# Refining a minibinder against a SecYEG ancillary subunit

The starting design is a helical minibinder of 69 residues. Its target is the ancillary SecYEG translocon subunit/cell division coordinator CpoB TPR domain-containing protein from unclassified Paracoccaceae. Every structure and outcome here is computed, and none is measured.

Target sequence: MSNTDSFIDEVSEEIRREKLFKTFRKYGWIGVALVVIVVGGTGYREYSRAAEKTASETFGSSVLEALQENDPSARVAQLDTISAPNASAGAMIAMLQAAELASDKDGAGAAAKLEAAAVSGNLDQMYRDILNFKRLTVAESGIDAGARRMGFEQLATPGNPLRLLAEEQLALLDLASGDSATAVNRLSMILEDAELTQGLRQRAGQLMIALGQDPNGQ

Starting design: MDLLEGFLPIFSGNPKLKKFFEKVIKVYPQVKGKGDEGEKEILKILEEDKDLDETEKKQVKRVFKVFEF

A model of the two together, with the target as the first chain:
Amino acid sequence: MSNTDSFIDEVSEEIRREKLFKTFRKYGWIGVALVVIVVGGTGYREYSRAAEKTASETFGSSVLEALQENDPSARVAQLDTISAPNASAGAMIAMLQAAELASDKDGAGAAAKLEAAAVSGNLDQMYRDILNFKRLTVAESGIDAGARRMGFEQLATPGNPLRLLAEEQLALLDLASGDSATAVNRLSMILEDAELTQGLRQRAGQLMIALGQDPNGQ
Amino acid sequence: MDLLEGFLPIFSGNPKLKKFFEKVIKVYPQVKGKGDEGEKEILKILEEDKDLDETEKKQVKRVFKVFEF
């Protein structure tokens, strides 16, 4: 068995257990991206079923066709024309649209797309949490600091795979309000947490150095 | 086996994009655990890929954009 085959088997098992934070901790951001791509497409896992196979190929081709457009607003508009075959595919479309809107300086529009997708009735809670996390991080969204703090506090609860990422965002909000002492305390607690991922360790450690602290002093 | 095939539905209409992601899967053991540096290495492999044209590279970058934190 090659290293690639072993990795695929390991990632597949983690997906079946539905613990995103285990995948995130073990594989980092790239692993999360692969999981979200797989989940966004797995409404059509049963490749041999003809009707679902055709719908999956049509959905995938439509997304790629929309992403060929040269203009961000054209990409958003063409993504709007796609009938999502399930709520997870709809969340994928919304995240693609929000990224385009944010890069085109329309943070309010990006946040609105993410909010609309997050309230879908058939969406798994993990996708709702991801959509809300992304909504709260959108630059120039019109969401004030108080609302962002409240939202990240709701995500920073025990058992939530996004808990430490939400804590990082709360530390950034502390810094933005001029409260570097609270931010340092929060970053210290993040760096001591047993669920800390490698990517977050690097980012939080770099931020502690920028704040004049020793991230390795634990 | 079935979970592996679920990974590719977005790219099923483009054999070159499917081939690219199979290449990423092959190199992932070498970059896992590197955090941001591993992500930069994957993006470098995308930029240096000789089979994808610039439009296809842009498509992949736009998909990856949604997973940045």
């Amino acid at each position: 068995m090659s290293n690639t085959d072993s990795f695929i088997d390991e990632v597949s098992e983690e997906i079946r257990r539905e613990k995103l934070f285990k995948t995130f901790r073990k594989y980092g951001w790239i692993g999360v991206a692969l999981v979200v791509i797989v989940v966004g497409g797995t409404g059509y896992r049963e490749y041999s079923r003809a009707a679902e196979k055709t719908a999956s190929e049509t959905f995938g081709s439509s997304v790629l066709e929309a992403l060929q457009e040269n203009d961000p607003s054209a990409r958003v508009a063409q993504l709007d024309t796609i009938s999502a075959p399930n709520a997870s595919a709809g969340a994928m479309i919304a995240m693609l649209q929000a990224a385009e809107l944010a890069s085109d300086k329309d943070g309010a529009g990006a946040a609105a797309k993410l909010e609309a997708a997050a309230v879908s009735g058939n969406l798994d809670q993990m996708y709702r949490d991801i959509l809300n996390f992304k909504r709260l991080t959108v630059a120039e969204s019109g969401i004030d600091a108080g609302a962002r703090r409240m939202g990240f506090e709701q995500l920073a609860t025990p058992g939530n795979p996004l808990r430490l990422l939400a804590e990082e965002q709360l530390a950034l909000l502390d810094l933005a309000s001029g409260d570097s002492a609270t931010a340092v305390n929060r970053l210290s607690m993040i760096l001591e947490d047993a669920e800390l991922t490698q990517g977050l360790r690097q980012r939080a450690g770099q931020l502690m150095i920028a704040l004049g602290q020793d991230p390795n002093g634990q | 086996m079935d979970l592996l095939e679920g990974f590719l539905p977005i790219f099923s209409g483009n054999p070159k994009l499917k081939k690219f992601f199979e290449k990423v899967i092959k190199v992932y053991p070498q970059v896992k655990g590197k955090g941001d540096e591993g992500e930069k290495e994957i993006l470098k492999i995308l930029e240096e890929d000789k089979d994808l044209d610039e439009t296809e590279k842009k498509q992949v970058k736009r998909v990856f954009k949604v997973f940045e934190f």

The binder's fourth helix lies against target Leu64, Leu67, Gln68, Met95 and Leu96. Binder Ile10, Phe11 and Leu17 also gather around target Leu64, while the binder's terminal Phe69 meets target Phe133 and Leu165. Further contacts involve the stretch around target Trp29. Each step is compared with the best design so far, called the reference.

## 1. p.Gln59Leu and p.Glu68Ile

Binder Gln59, in helix 4, hydrogen-bonds to the target's Leu64 backbone and touches Leu67 and Gln68. Binder Glu68 touches target Trp29, and its backbone bonds to target Lys134. The pair ranks worse and is dropped. No reliable pose emerges, so contacts cannot explain why.

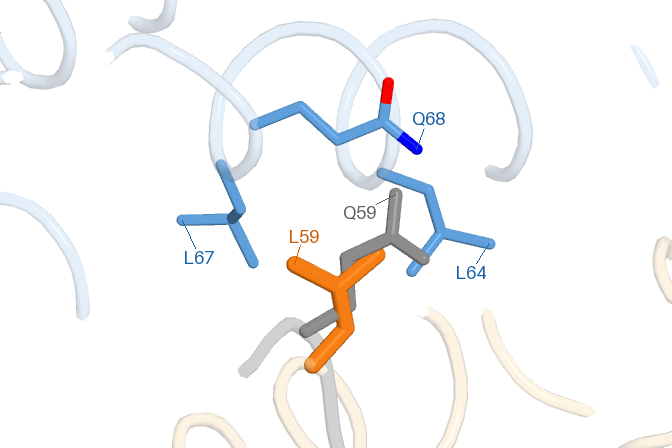
p.Gln59Leu, with the old side chain gray, the new one orange, and target Leu64, Leu67 and Gln68 blue. These views use one predicted model apiece and draw its polar contacts as dashes; only those that persist from model to model count as bonds in the text.

## 2. p.Lys65Tyr

Binder Lys65, in helix 4, rests against target Ala99 and hydrogen-bonds to target Ser103. Predicted affinity is lower with tyrosine, so lysine stays. A rigid ring may fit poorly here, but the pose is too uncertain to tell.

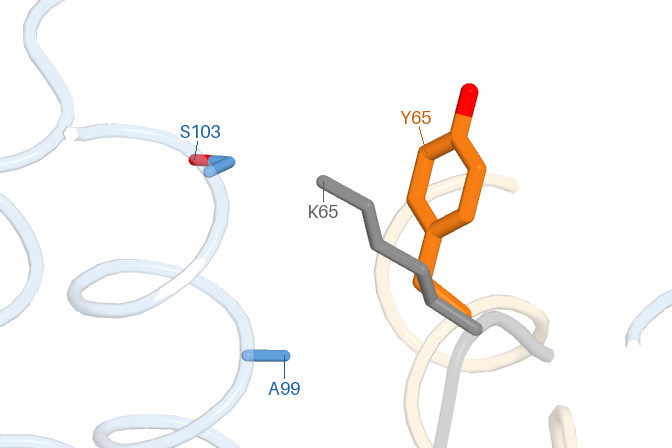
p.Lys65Tyr beside target Ala99 and Ser103.

## 3. p.Gly6Asp and p.Thr55Lys

Binder Gly6, in helix 1, has no consistent partner, while Thr55, in helix 4, touches target Gln68. This design ranks far higher and becomes the reference.

The binder repositions: Asp6 hydrogen-bonds to target Tyr127, binder Phe7 reaches target Met95, and Lys55 makes no lasting contact. A carboxylate suits a tyrosine hydroxyl and plausibly anchors helix 1, although neither replacement is tested alone.

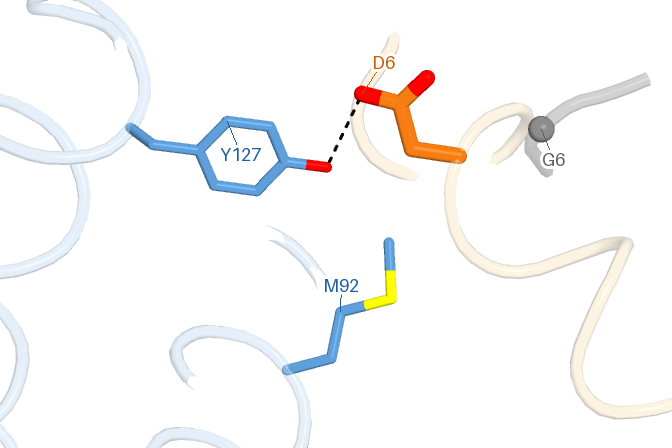
p.Gly6Asp near target Met92 and Tyr127, with the old binder overlaid on the new pose.

## 4. p.Gln59Leu

Binder Gln59 still bonds to the target's Leu64 backbone and is now replaced alone. The result ranks far worse and is discarded. Leucine keeps touching target Leu67 and Gln68 but loses Leu64. Its side chain cannot hydrogen-bond, which probably explains the cost.

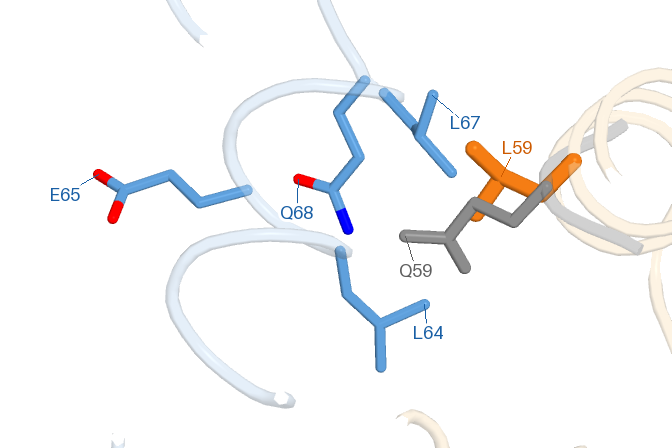
p.Gln59Leu among target Leu64, Glu65, Leu67 and Gln68.

## 5. p.Ile10Val and p.Lys65Arg

Binder Ile10 contacts target Val63 and Leu64. In this reference, binder Lys65 forms a salt bridge with target Glu100, bonds to Ser103 and lies near Arg75. The variant ranks lower, leaving the reference in place.

In a shifted pose, the shorter valine loses target Leu64, while arginine keeps the salt bridge and trades target Ser103 for Ala99. Either loss could contribute.

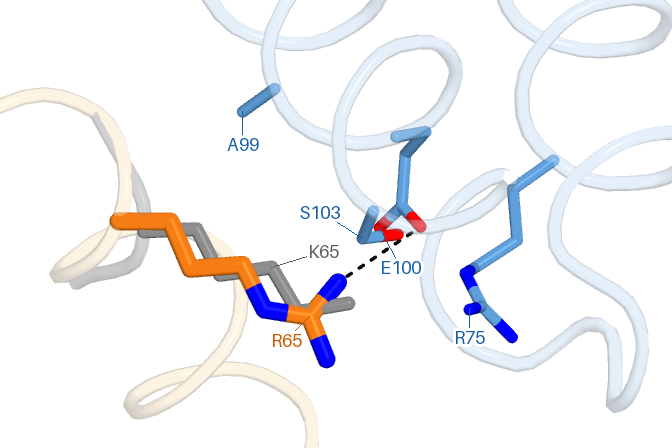
p.Lys65Arg with target Arg75, Ala99, Glu100 and Ser103.

## 6. p.Leu8Lys and p.Lys34Tyr

Binder Leu8 has no regular target contact, and Lys34, in a binder loop, only grazes target Gln202. Predicted affinity is higher, and both replacements carry forward.

Tyr34 settles against target Ile130, Pro161 and Leu162, and its loop neighbours gain hydrogen bonds to target Gly199 and Arg203. Binder Lys8 remains unengaged. An aromatic ring covering a nonpolar patch is the likelier cause, though it is not isolated.

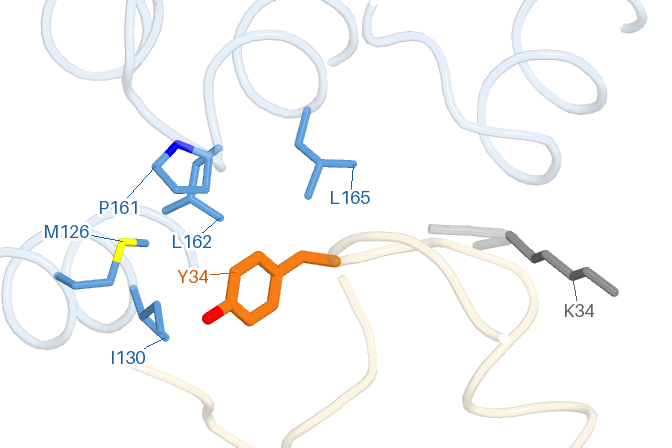
p.Lys34Tyr near target Ile130, Pro161 and Leu162, with the old binder overlaid on the new pose.

## 7. p.Pro9Tyr and p.Gly35Tyr

Binder Pro9 brushes target Ser56 and Gly60, while the backbone of binder Gly35 bonds to target Arg203. This pair ranks far lower and is not kept.

Tyr9 makes little contact. Tyr35 reaches the patch already used by binder Tyr34, and helix 1 contacts rearrange, with Phe7 losing target Met95. That disturbance may outweigh any added packing.

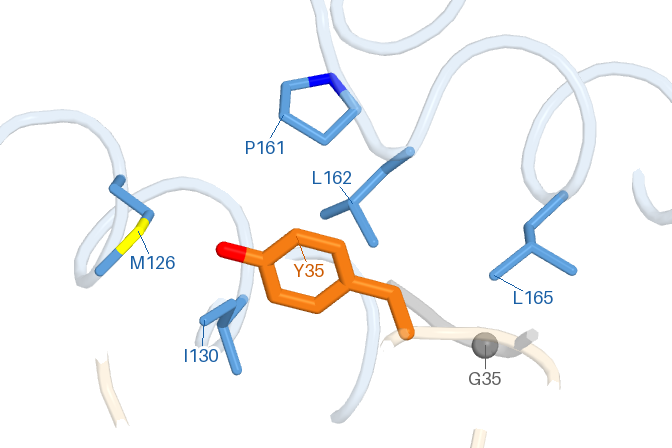
p.Gly35Tyr near target Met126, Ile130, Pro161 and Leu162, with the old binder overlaid on the new pose.

## 8. p.Gly35Tyr and p.Asp36Ala

Binder Gly35 bonds to target Arg203, and binder Asp36 touches target Thr197 and bonds to the backbone of Gln198 and Gly199. The ranking is essentially unchanged, so the reference stands.

Tyr35 meets target Leu162 and Leu165, and Ala36 disengages. Binder Glu37 picks up bonds to target Thr197 and Gly199, perhaps compensating. Tyrosine at position 35 is therefore tolerable in this combination.

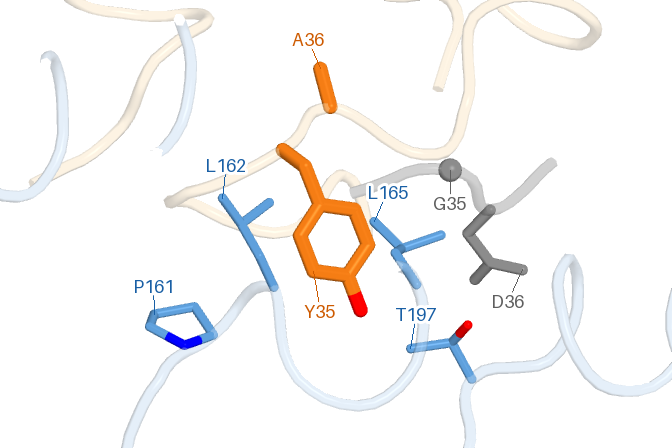
p.Gly35Tyr and p.Asp36Ala near target Leu162, Leu165 and Thr197, with the old binder overlaid on the new pose.

## 9. p.Ser12Glu and p.Asp36His

Binder Ser12 skims target Ser56 and Glu57, while binder Asp36 holds the target from Thr197 to Gly199. Predicted affinity stays about level, and neither replacement is adopted. Glu12 bonds to target Ser56, but His36 finds no stable partner. Gain and loss may cancel, or both may be small.

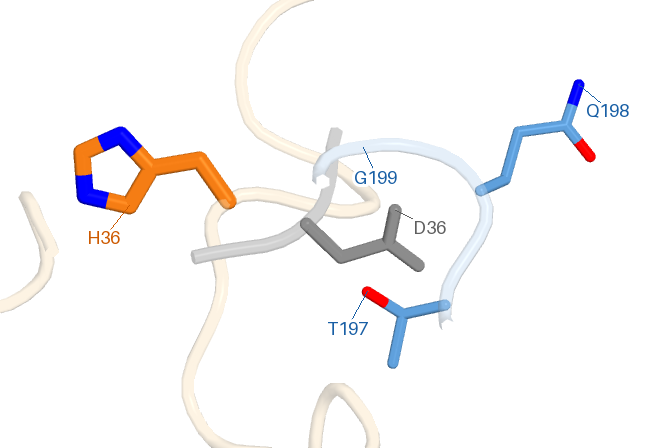
p.Asp36His beside target Thr197, Gln198 and Gly199.

## 10. p.Phe11Thr and p.Leu17Phe

Binder Phe11 lightly contacts target Leu64, against which Leu17 of binder helix 2 also rests. The design ranks far worse and is set aside.

Phe17 keeps that contact and Thr11 loses it, while the binder moves and its Phe7 leaves target Met95. Altered packing between the binder's own helices may be responsible.

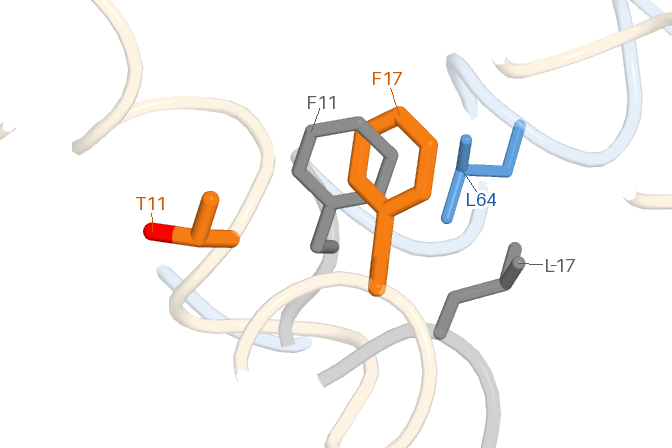
p.Phe11Thr and p.Leu17Phe around target Leu64.

## 11. p.Phe7Val and p.Gln59Tyr

Binder Phe7 lies against target Met92 and Met95, and binder Gln59 bonds to the target's Leu64 backbone. Predicted affinity is lower, so the reference holds.

Valine reaches only target Met92. Tyrosine touches target Val63, Leu64 and Leu67 without the hydrogen bond. Both changes plausibly cost something, but their shares are unknown.

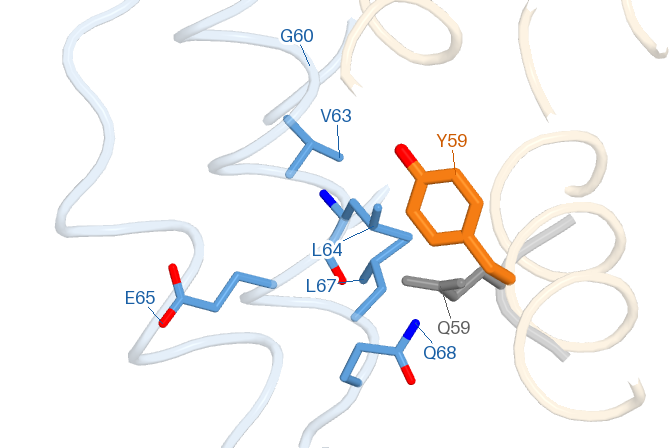
p.Gln59Tyr among target Val63, Leu64, Leu67 and Gln68.

## 12. p.Ser12Thr and p.Lys65Arg

Binder Ser12 sits at the edge of target Ser56 and Glu57. Binder Lys65 now only brushes target Ala99, Ser103 and Lys134. The pair ranks about the same and is not retained.

Thr12 remains peripheral. Arg65 gains a salt bridge to target Glu100 and a bond to Ser103, possibly offset by repulsion from target Arg75.

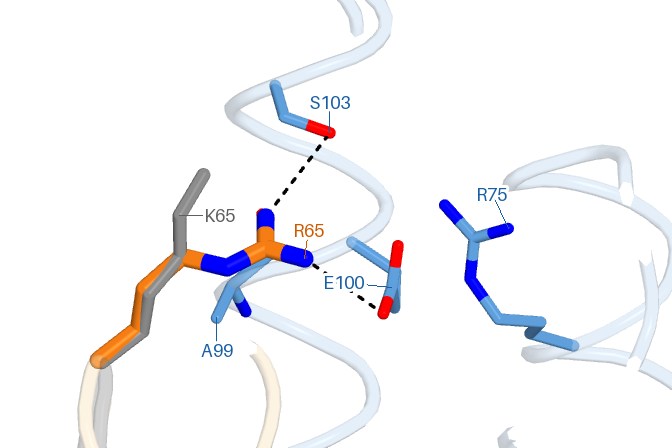
p.Lys65Arg near target Arg75, Ala99, Glu100 and Ser103.

## 13. p.Gly13Lys and p.Leu17Trp

Binder Gly13 faintly contacts target Glu57, Gly60, Ser61 and Leu64, and binder Leu17 leans on that same Leu64. Predicted affinity is far lower, and both replacements are dropped.

Lys13 meets target Glu57 and Trp17 retains Leu64, but the pose changes and helix 1 loses contacts with target Val63 and Met95. The added bulk probably prevents a close approach.

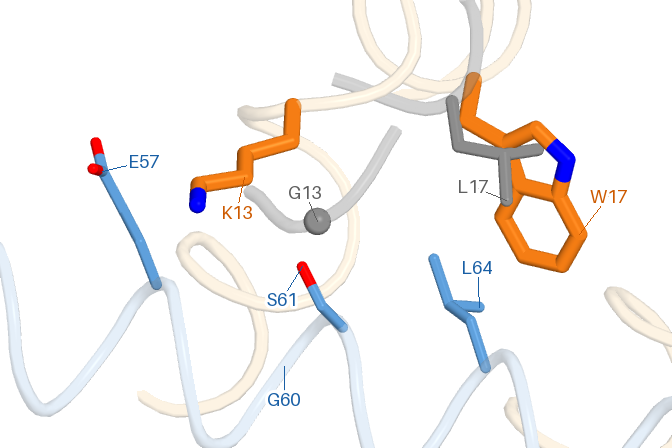
p.Gly13Lys and p.Leu17Trp facing target Glu57, Gly60, Ser61 and Leu64.

## 14. p.Val66Ala

Binder Val66, in helix 4, nestles against target Met95 and Leu96, and its backbone bonds to target Lys134. Alanine ranks far worse, so valine stays.

The backbone bond and Leu96 contact survive, but the binder shifts, and its positions 7 and 66 both lose target Met95. Valine's branched side chain appears to fill a space that sets the pose.

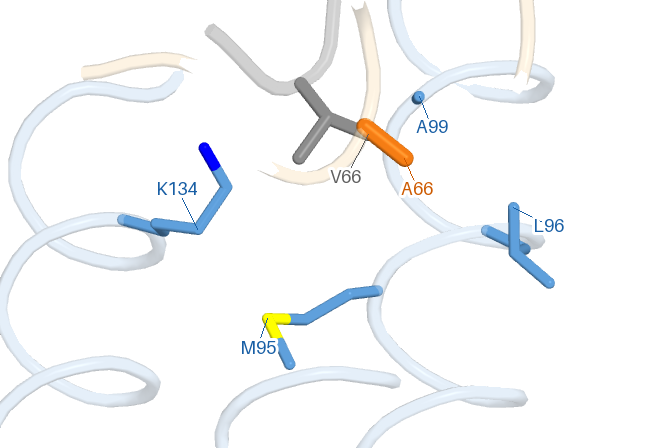
p.Val66Ala with target Met95, Leu96, Ala99 and Lys134.

## 15. p.Ser12Lys and p.Phe69Leu

Binder Ser12 grazes target Ser56 and Glu57, whereas binder Phe69 sits among target Ile130, Phe133, Lys134, Leu162 and Leu165. This variant ranks far lower and is discarded.

The binder moves, with Lys12 still marginal and Leu69 keeping only target Phe133 and Lys134. Losing the broad aromatic surface is the likelier cause, although lysine near target Lys53 could also hurt.

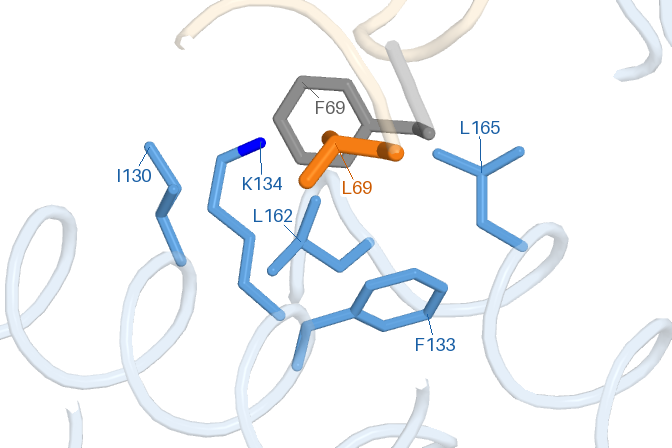
p.Phe69Leu among target Ile130, Phe133, Lys134, Leu162 and Leu165.

## 16. p.Gly33Asn

Gly33, in a binder loop, makes only glancing contact with target Thr197. Asparagine ranks better and enters the reference.

Its own contact remains faint, but binder Asp36 now hydrogen-bonds to target Thr197, and binder Glu37 forms a salt bridge with target Arg203. The benefit may be indirect, through the loop's shape.

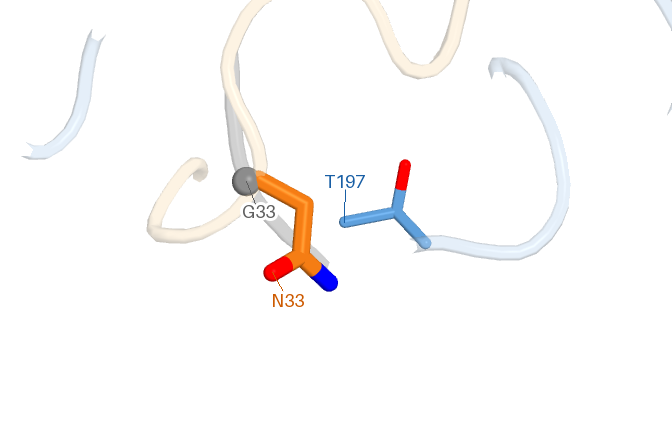
p.Gly33Asn beside target Thr197.

## The resulting design

The overall best comes from step 16 and carries p.Gly6Asp, p.Leu8Lys, p.Gly33Asn, p.Lys34Tyr and p.Thr55Lys. It ranks far higher than the start, with a confidently predicted interface.

Final sequence: MDLLEDFKPIFSGNPKLKKFFEKVIKVYPQVKNYGDEGEKEILKILEEDKDLDEKEKKQVKRVFKVFEF

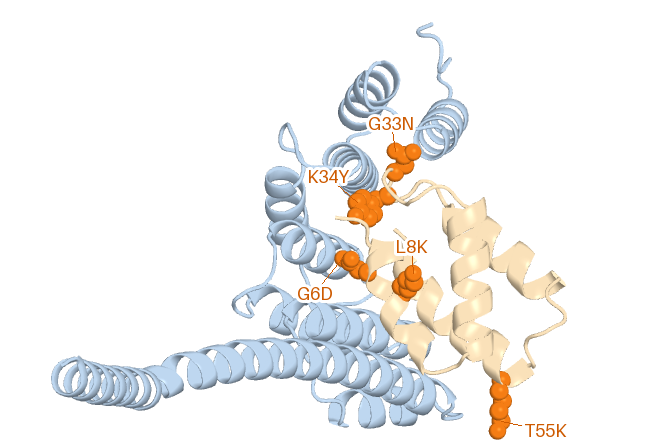
The final complex, with the target pale blue, the binder pale orange and side chains that differ from the start as orange spheres.

## What this target wants

The predictions favor closely fitted nonpolar side chains: binder Val66 and Phe7 around target Met95, binder Ile10 and Leu17 at target Leu64, and the aromatic binder residues Tyr34 and Phe69 around target Ile130 and Leu162.

They also favor well-placed polar groups: binder Gln59's amide at the target's Leu64 backbone, binder Asp6's carboxylate at target Tyr127, and an Asn33-containing loop presenting acidic residues to target Thr197 and Arg203. Single replacements support Asn33, Gln59 and Val66, while the other preferences rest on pairs.

The predictions argue against shrinking binder positions 7, 10, 66 or 69, giving up the hydrogen bond at 59, placing tyrosine at 65, or adding bulk around 13 and 17. All the far lower-ranking variants from step 7 onward separate binder Phe7 from target Met95, suggesting that preserving this seating matters more than adding peripheral contacts.